The site on this PBS lyase from Clostridiaceae poses a mixed chemical problem. Positively charged arginines lie alongside aromatic, aliphatic and small polar side chains, so a binder must accommodate charge while covering nonpolar surface. Binding effects and structures here are inferred by computation, not observed.

Target sequence: MKKLTWSQIEEMSDTEITYLLYLEGKDIKTICRIRGIDRVDAERHIIEGKIKYRIFEGTKNTEDIVKRLLRCHKDERQNALKIMGTQDIKKLERYALENLYTSTRDECLFYIWLLGEIKSKDAVQAIITFLRCRDGNIKRICCSALGKIGDLRAEDSLILCLDENRTQIKEYAIKALGRIKSKKALERLKKISLDENERDYIKRLQILPLMR

Starting nanobody: QVQLVESGGGLVQTGGSLRLSCAASGRTSSIAAMGWFRQAPGKEREFVSSIDLSDGDTFYANSVKGRFTISRDNAKNTVYLQMNSLKAEDTAVYYCAAAYISVVEEDLRAFYVYWGQGTQVTVSS

Modelled complex:
Amino acid sequence: MKKLTWSQIEEMSDTEITYLLYLEGKDIKTICRIRGIDRVDAERHIIEGKIKYRIFEGTKNTEDIVKRLLRCHKDERQNALKIMGTQDIKKLERYALENLYTSTRDECLFYIWLLGEIKSKDAVQAIITFLRCRDGNIKRICCSALGKIGDLRAEDSLILCLDENRTQIKEYAIKALGRIKSKKALERLKKISLDENERDYIKRLQILPLMR
Amino acid sequence: QVQLVESGGGLVQTGGSLRLSCAASGRTSSIAAMGWFRQAPGKEREFVSSIDLSDGDTFYANSVKGRFTISRDNAKNTVYLQMNSLKAEDTAVYYCAAAYISVVEEDLRAFYVYWGQGTQVTVSS
């Protein structure tokens, strides 16, 4: 395991050097001057350093990475996925699929979000099953993930979500059907847009499939 | 890390009543639903009833609707199954189960993580 120290500067990347200055308490303006980089690049280096050294460094297995990611904000999770290699993404995918049904609510939300972000086609059937849960946040993240994956196997299940009384879930289902470019949904979406009892913002969302 | 203990089973005549109890202990704060399943000899384990622990909504298999009532005591972490008008077909081992996630109407067995040992209910005809 590598610790960041100035004694190892010749082995350190540009990102690691910038991150070490940050750990020493230098402000962003000072870092930019020392490194000869602009603010956007300095901030990117600091974010990457935080991801590498707070999330990944010292982890021994996929479970450790998952525990650290669960404590992160959404933006940190997204950044972590961007820097992970293909094999580590496959390990996360397998771990999420193996643990999805035994997960707590917060773990479930994380796993379904993750499977959507990595566009896991292997997850489609499991996410469809989770549309049957009562928790509104789980149902919304399922719709979002299925839309990101873009697999037409979700089409019929997403169309059933259009019967949902909770308007936020209906909104997410409409967006997901637009993302997967569902031709089957167009008749139901047209009926919703013509329903005088339907809320105006739901009706405006129906333009999305026509605007693709 | 959640333990479920059933009680209240026994022998009863057709038309009779029994009340099953299931006490949950351990790290119960994340449990969103509890329910009952049963397994008759030579048959697969089947859903009987469930209750959402947050809002108290209940779900029943068609074969027990109108005869069985599920209820809860959240202060005791306990769920009850009142079984009335018992039939010979109700003879089975009854299992208490708990889930982190509550599901809509139908019970999906895959969501139930914790299971009790079971309690025998025998309905003599």
């Amino acid at each position: 395991m590598k610790k960041l120290t100035w004694s190892q500067i010749e082995e350190m990347s540009d990102t690691e050097i910038t991150y070490l200055l940050y750990l020493e308490g230098k402000d962003i303006k000072t870092i930019c001057r020392i490194r000869g980089i602009d603010r956007v690049d300095a901030e990117r280096h600091i974010i990457e350093g935080k991801i590498k050294y707070r999330i990944f460094e010292g982890t021994k297995n996929t479970e450790d990475i998952v525990k650290r990611l669960l404590r992160c904000h959404k933006d940190e999770r997204q950044n972590a996925l961007k820097i992970m290699g293909t094999q580590d993404i496959k390990k996360l995918e397998r771990y999420a699929l193996e643990n999805l049904y035994t997960s707590t609510r917060d773990e479930c939300l994380f796993y379904i979000w993750l499977l959507g972000e990595i566009k896991s086609k292997d997850a489609v059937q499991a996410i469809i099953t989770f549309l049957r849960c009562r928790d509104g946040n789980i149902k919304r993240i399922c719709c979002s993930a299925l839309g990101k994956i873009g697999d037409l196997r979700a089409e019929d299940s997403l169309i059933l979500c259009l019967d949902e009384n909770r308007t936020q879930i209906k909104e997410y289902a409409i967006k997901a059907l637009g993302r997967i470019k569902s031709k089957k949904a167009l008749e139901r979406l047209k009926k919703i847009s013509l329903d005088e009892n339907e809320r105006d913002y739901i009706k405006r969302l129906q333009i999305l499939p026509l605007m693709r | 890390q959640v333990q479920l203990v059933e009680s209240g089973g026994g022998l009863v005549q057709t038309g009779g009543s029994l009340r099953l109890s299931c006490a949950a202990s351990g790290r119960t704060s994340s449990i969103a639903a509890m329910g009952w399943f049963r397994q008759a000899p030579g048959k697969e384990r089947e859903f009987v009833s469930s209750i959402d622990l947050s809002d108290g909504d209940t779900f029943y298999a068609n074969s027990v609707k109108g005869r069985f009532t599920i209820s809860r005591d959240n202060a005791k972490n306990t769920v009850y199954l009142q079984m009335n008008s018992l039939k010979a077909e109700d003879t089975a081992v009854y299992y208490c189960a708990a889930a982190y996630i509550s599901v809509v109407e139908e019970d999906l067995r895959a969501f139930y993580v914790y299971w009790g040992q079971g309690t025998q209910v025998t309905v003599s005809s």

Numbering runs sequentially along each chain. Every change is made in the binder and judged against the working design, the best so far.

## Trial 1: Y100S

What happens when Y100S trades a CDR3 aromatic ring for a small polar group?

Prediction: Affinity falls sharply. The tyrosine lies against the target's T102, S103 and T104, whereas serine yields no reliable bound structure. It may be too short to cover that loop.

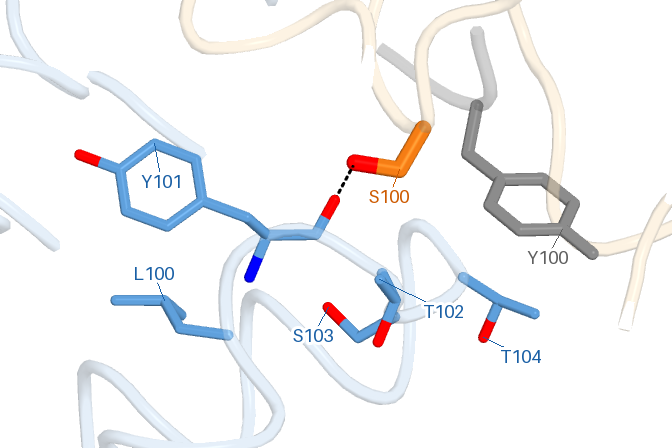
Y100S near target residues L100 to T104, with the old side chain gray, the new one orange and the target's residues blue. Each close-up shows one of several predicted models, with close polar atoms joined by dashes; some don't hold up in repeat predictions, and the text doesn't count them.

## Trial 2: A110P

How does CDR3 take the constraint of A110P?

Prediction: The design ranks worse. Both residues touch the target's Y101, so the contacts offer no explanation; proline may restrict the backbone unfavorably.

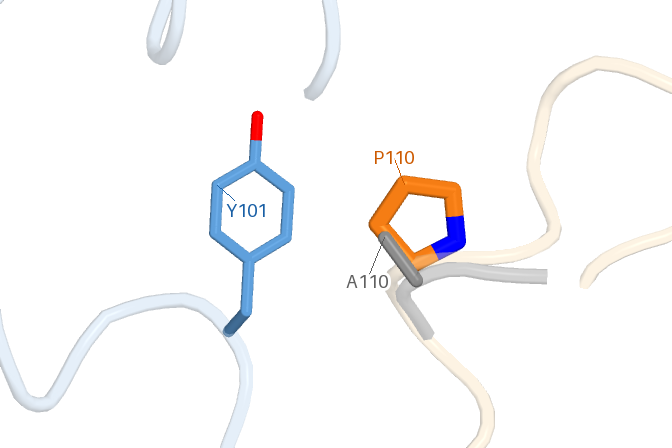
A110P beside the target's Y101.

## Trial 3: Y100I

What does a branched hydrocarbon do in Y100I?

Prediction: Binding is far less likely, by the model. Tyrosine's contacts with the target's T102 to T104 give way to an uncertain binding arrangement. Nonpolar bulk alone seems a poor match for that polar loop.

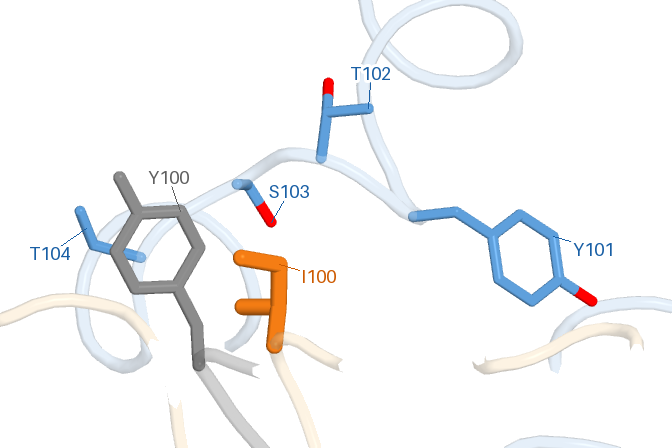
Y100I near the target's Y101 to T104.

## Trial 4: V104I

Does the extra carbon of V104I in CDR3 matter?

Prediction: The ranking barely moves. Isoleucine rests on the target's R134 as valine does, gaining no new partner, and valine stays.

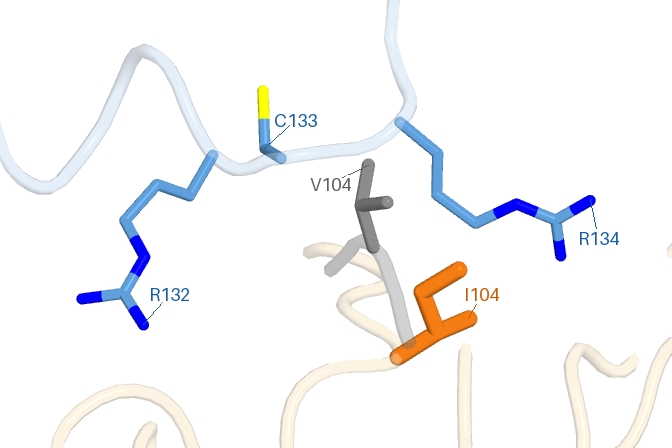
V104I beside the target's R132, C133 and R134.

## Trial 5: E106K

What follows when E106K reverses a charge in CDR3?

Prediction: Affinity is essentially unchanged. Neither side chain keeps steady contact with the target, which probably explains the indifference. Glutamate stays.

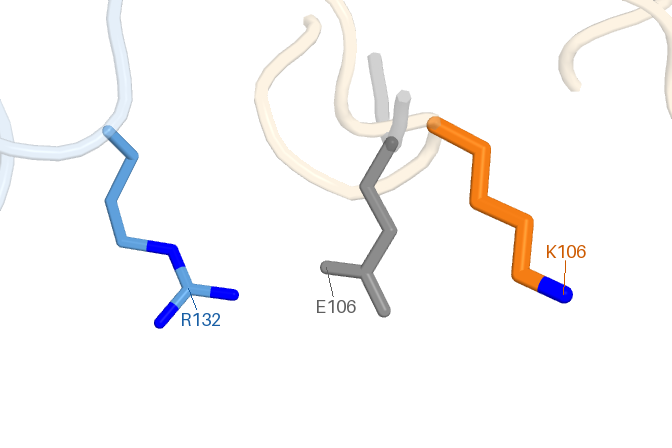
E106K near the target's R132.

## Trial 6: I101N

How does I101N, a polar substitution in CDR3, fare?

Prediction: It comes out about level. Isoleucine touches the target's C108, F130 and I138; asparagine instead meets the target's C133, as the binder's F111 now does too. The new contacts may offset the old, and isoleucine stays.

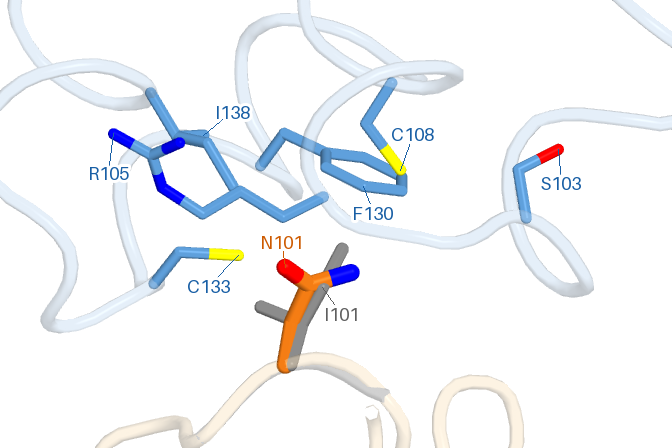
I101N among target residues including C108, F130, C133 and I138.

## Trial 7: Y100F

What is the effect of Y100F, which removes only a hydroxyl?

Prediction: The design ranks worse, though less severely than with serine or isoleucine. The model again cannot place the binder reliably. Tyrosine's ring and hydroxyl may both help against the target's T102 to T104.

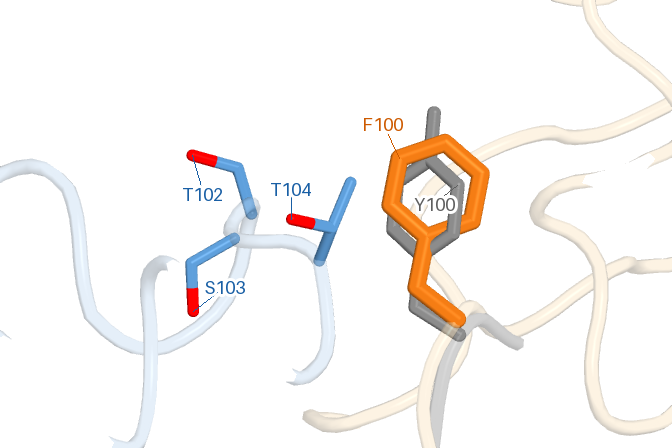
Y100F beside the target's T102, S103 and T104.

## Trial 8: V104A

What does trimming a side chain with V104A do?

Prediction: Affinity rises. Valine presses on the target's R134, while alanine only grazes it. A smaller residue may let the loop settle more comfortably, although the contacts do not establish this. V104A enters the working design.

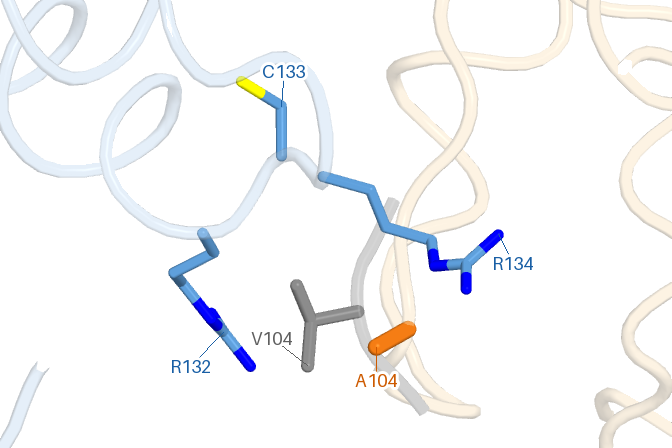
V104A beside the target's R132, C133 and R134.

## Trial 9: F59Y

How does adding a hydroxyl in CDR2 with F59Y turn out?

Prediction: The variant comes out behind. Tyrosine preserves the ring's contact with the target's R134 and adds a hydrogen bond to it. That bond may not repay the cost of stripping water from the hydroxyl.

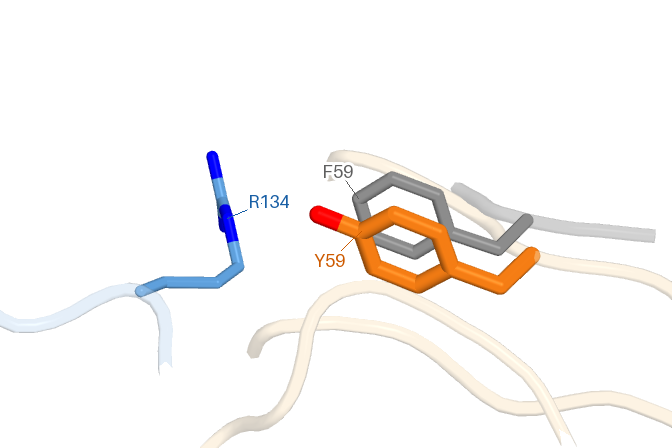
F59Y beside the target's R134.

## Trial 10: A104R

What happens when A104R introduces a long, positive side chain?

Prediction: Affinity falls. Where alanine brushes the target's R134, arginine lies against it and brings like charges close together. Repulsion is a plausible cause, so alanine stays.

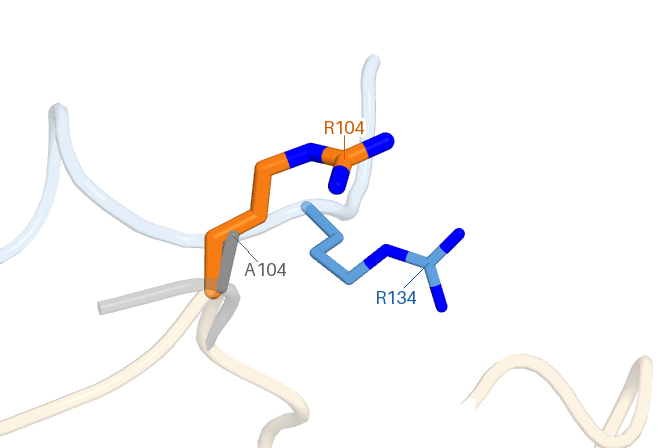
A104R beside the target's R134.

## Trial 11: A110V

Does the added branching of A110V make a difference?

Prediction: Binding becomes more likely, by the model. The partner is still the target's Y101, but valine may cover more of its ring without proline's backbone constraint. A110V joins V104A in the working design.

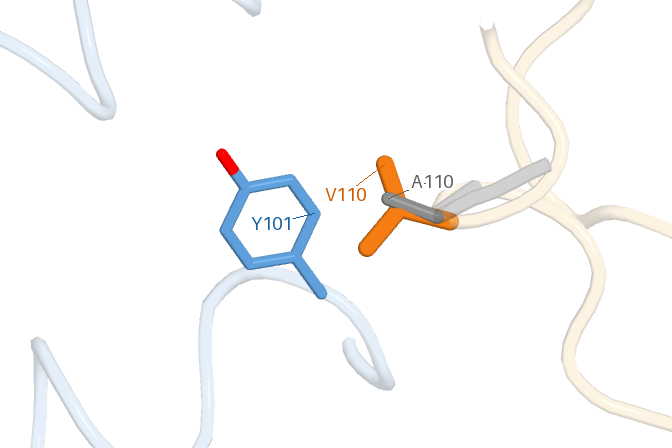
A110V beside the target's Y101.

## Trial 12: D55S

What comes of neutralizing a CDR2 charge with D55S?

Prediction: The design ranks far worse. Aspartate's salt bridge to the target's R134 disappears, serine makes no steady contact, and the binder's D52 loses its packing against that arginine. At the target's R132, the binder's E105 loses its contact and salt bridge while its E106 forms a bridge instead. D55 thus appears to help position the wider interface.

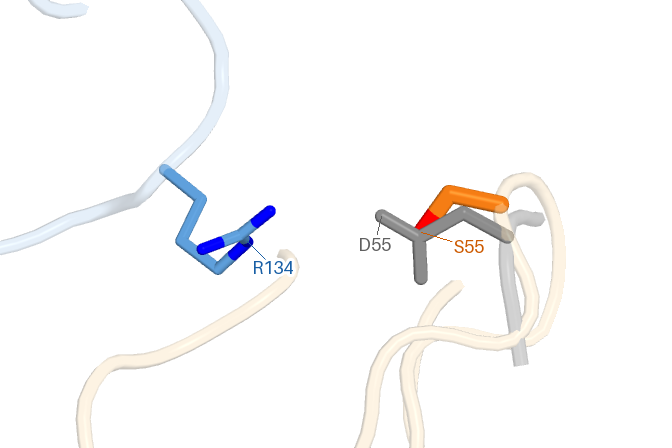
D55S near the target's R134.

## Trial 13: V110L

How does the longer side chain of V110L compare?

Prediction: The two rank about equally. Leucine meets the target's Y101 just as valine does, and its extra reach seems to add nothing. Valine stays.

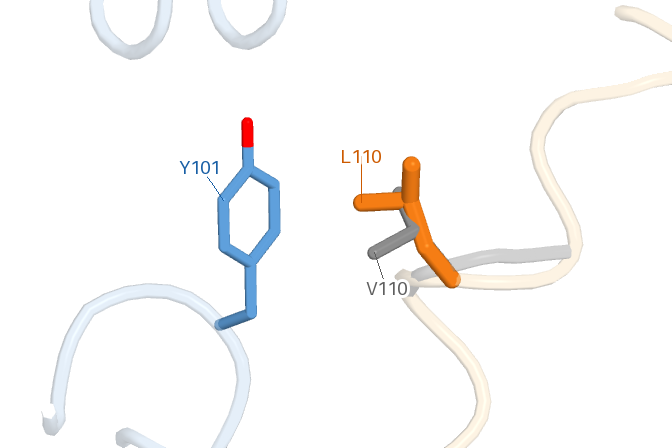
V110L beside the target's Y101.

## Trial 14: D57L

What happens when D57L replaces a CDR2 acid with a hydrocarbon?

Prediction: Affinity holds roughly steady. Leucine gives up the salt bridge but still lies against the target's R134, while the binder's E105 loses its packing on the target's R132. Nonpolar contact may compensate here for the missing charge. Aspartate stays.

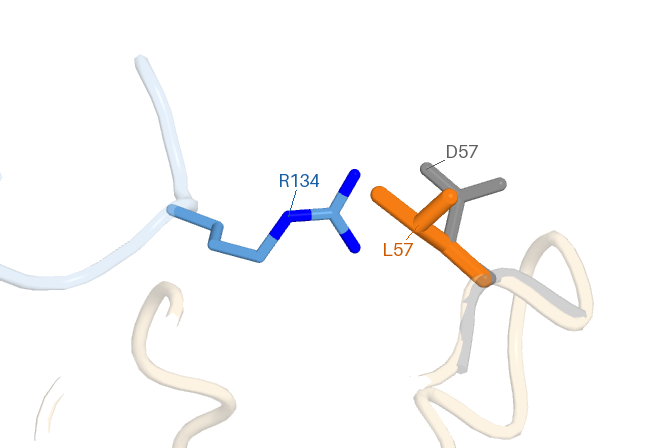
D57L beside the target's R134.

## Trial 15: D52P

How does CDR2 respond to D52P?

Prediction: The variant comes out far behind. Aspartate lies against the target's R134 and pairs with its charge; proline hardly reaches it. The binder's D55 and D57 also lose their salt bridges to that arginine, and D57 its packing, suggesting a distorted loop as well as a missing charge.

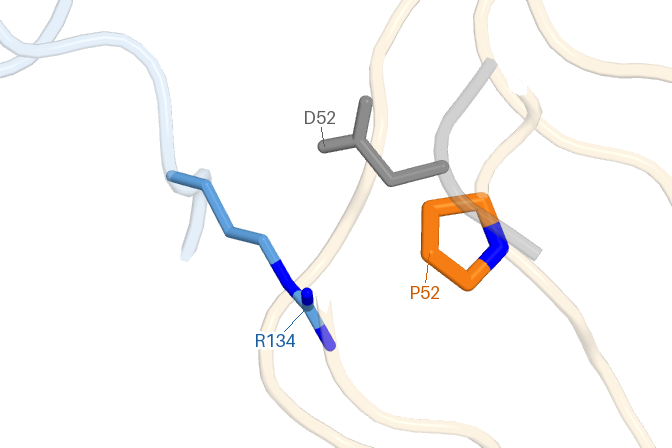
D52P near the target's R134.

## Trial 16: D52G

And what of flexible glycine, in D52G?

Prediction: Affinity drops steeply. Glycine has no steady contact with the target, and the binder's V103 parts from the target's C133. Since rigid and flexible replacements both fare badly, the aspartate's hold on the target's R134 probably matters in itself.

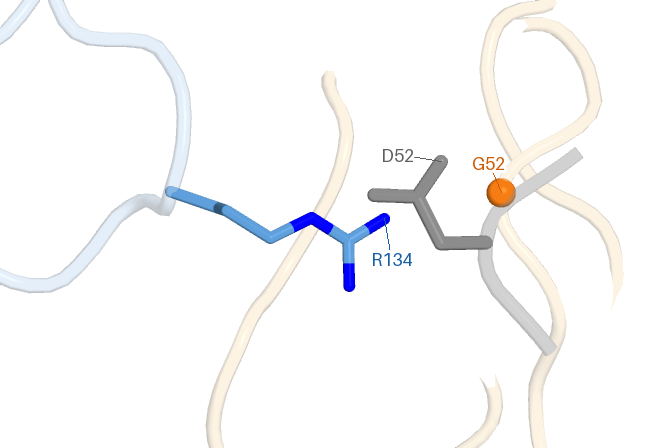
D52G near the target's R134.

## Trial 17: V103P

What does V103P do by stiffening this part of CDR3?

Prediction: The design ranks better. Valine rests on the target's C133, whereas proline only skims the target's R132 to R134. Its neighbors gain, however: the binder's S102 now lies against the target's R134, and the binder's A104 touches the target's C133 and forms a backbone-to-backbone hydrogen bond with the target's R132.

Proline may favor a loop shape that permits these contacts, outweighing the loss of contact between the binder's F111 and the target's Y101. V103P is carried into the working design.

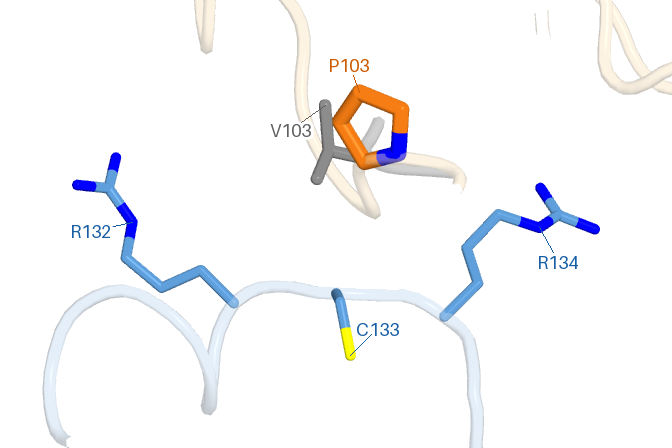
V103P beside the target's R132, C133 and R134.

## Trial 18: Y100N

How does an amide compare with the ring in Y100N?

Prediction: Affinity stays about the same. Tyrosine now touches the target's S103 and T104; asparagine keeps the S103 contact and hydrogen-bonds to the target's backbone at T102 and S103. These bonds may stand in for the ring, though the earlier substitutions here were made in a different working design. Tyrosine stays.

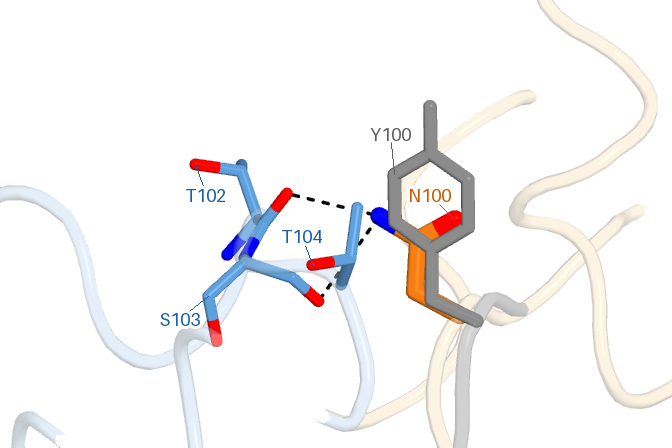
Y100N beside the target's T102, S103 and T104.

## The resulting design

The best design carries V103P+V104A+A110V. It comes out far ahead of the start in the prediction, with moderate confidence in its modelled interface.

Final sequence: QVQLVESGGGLVQTGGSLRLSCAASGRTSSIAAMGWFRQAPGKEREFVSSIDLSDGDTFYANSVKGRFTISRDNAKNTVYLQMNSLKAEDTAVYYCAAAYISPAEEDLRVFYVYWGQGTQVTVSS

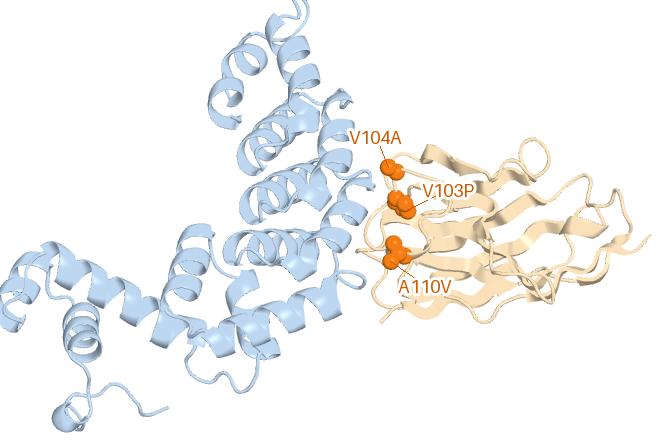
The whole final complex, with the target pale blue, the binder pale orange and side chains that differ from the start as orange spheres.

## What this target wants

The predictions favor acidic side chains around the target's R134, above all the binder's D52 and D55. Binder position 57 also accepts leucine, and position 59 prefers phenylalanine to tyrosine.

In CDR3, they favor proline at 103 and a small alanine at 104, with the backbones of the binder's S102 and A104 hydrogen-bonding to the target's R134 and R132, respectively. Binder position 110 suits valine or leucine against the target's Y101. Position 100 suits tyrosine or, in the final background, asparagine, each offering a polar group near the target's T102 to T104.

The binder's I101 and F111 cover the patch around the target's F130 and C133, although 101 tolerates asparagine. The binder's E105 and L108 meet the target's R132, and its V113 meets the target's T102, but these positions and F111 are untested.

The predictions argue against removing the binder's acids at 52 or 55, placing arginine at 104 or proline at 110, and using serine, isoleucine or phenylalanine at 100.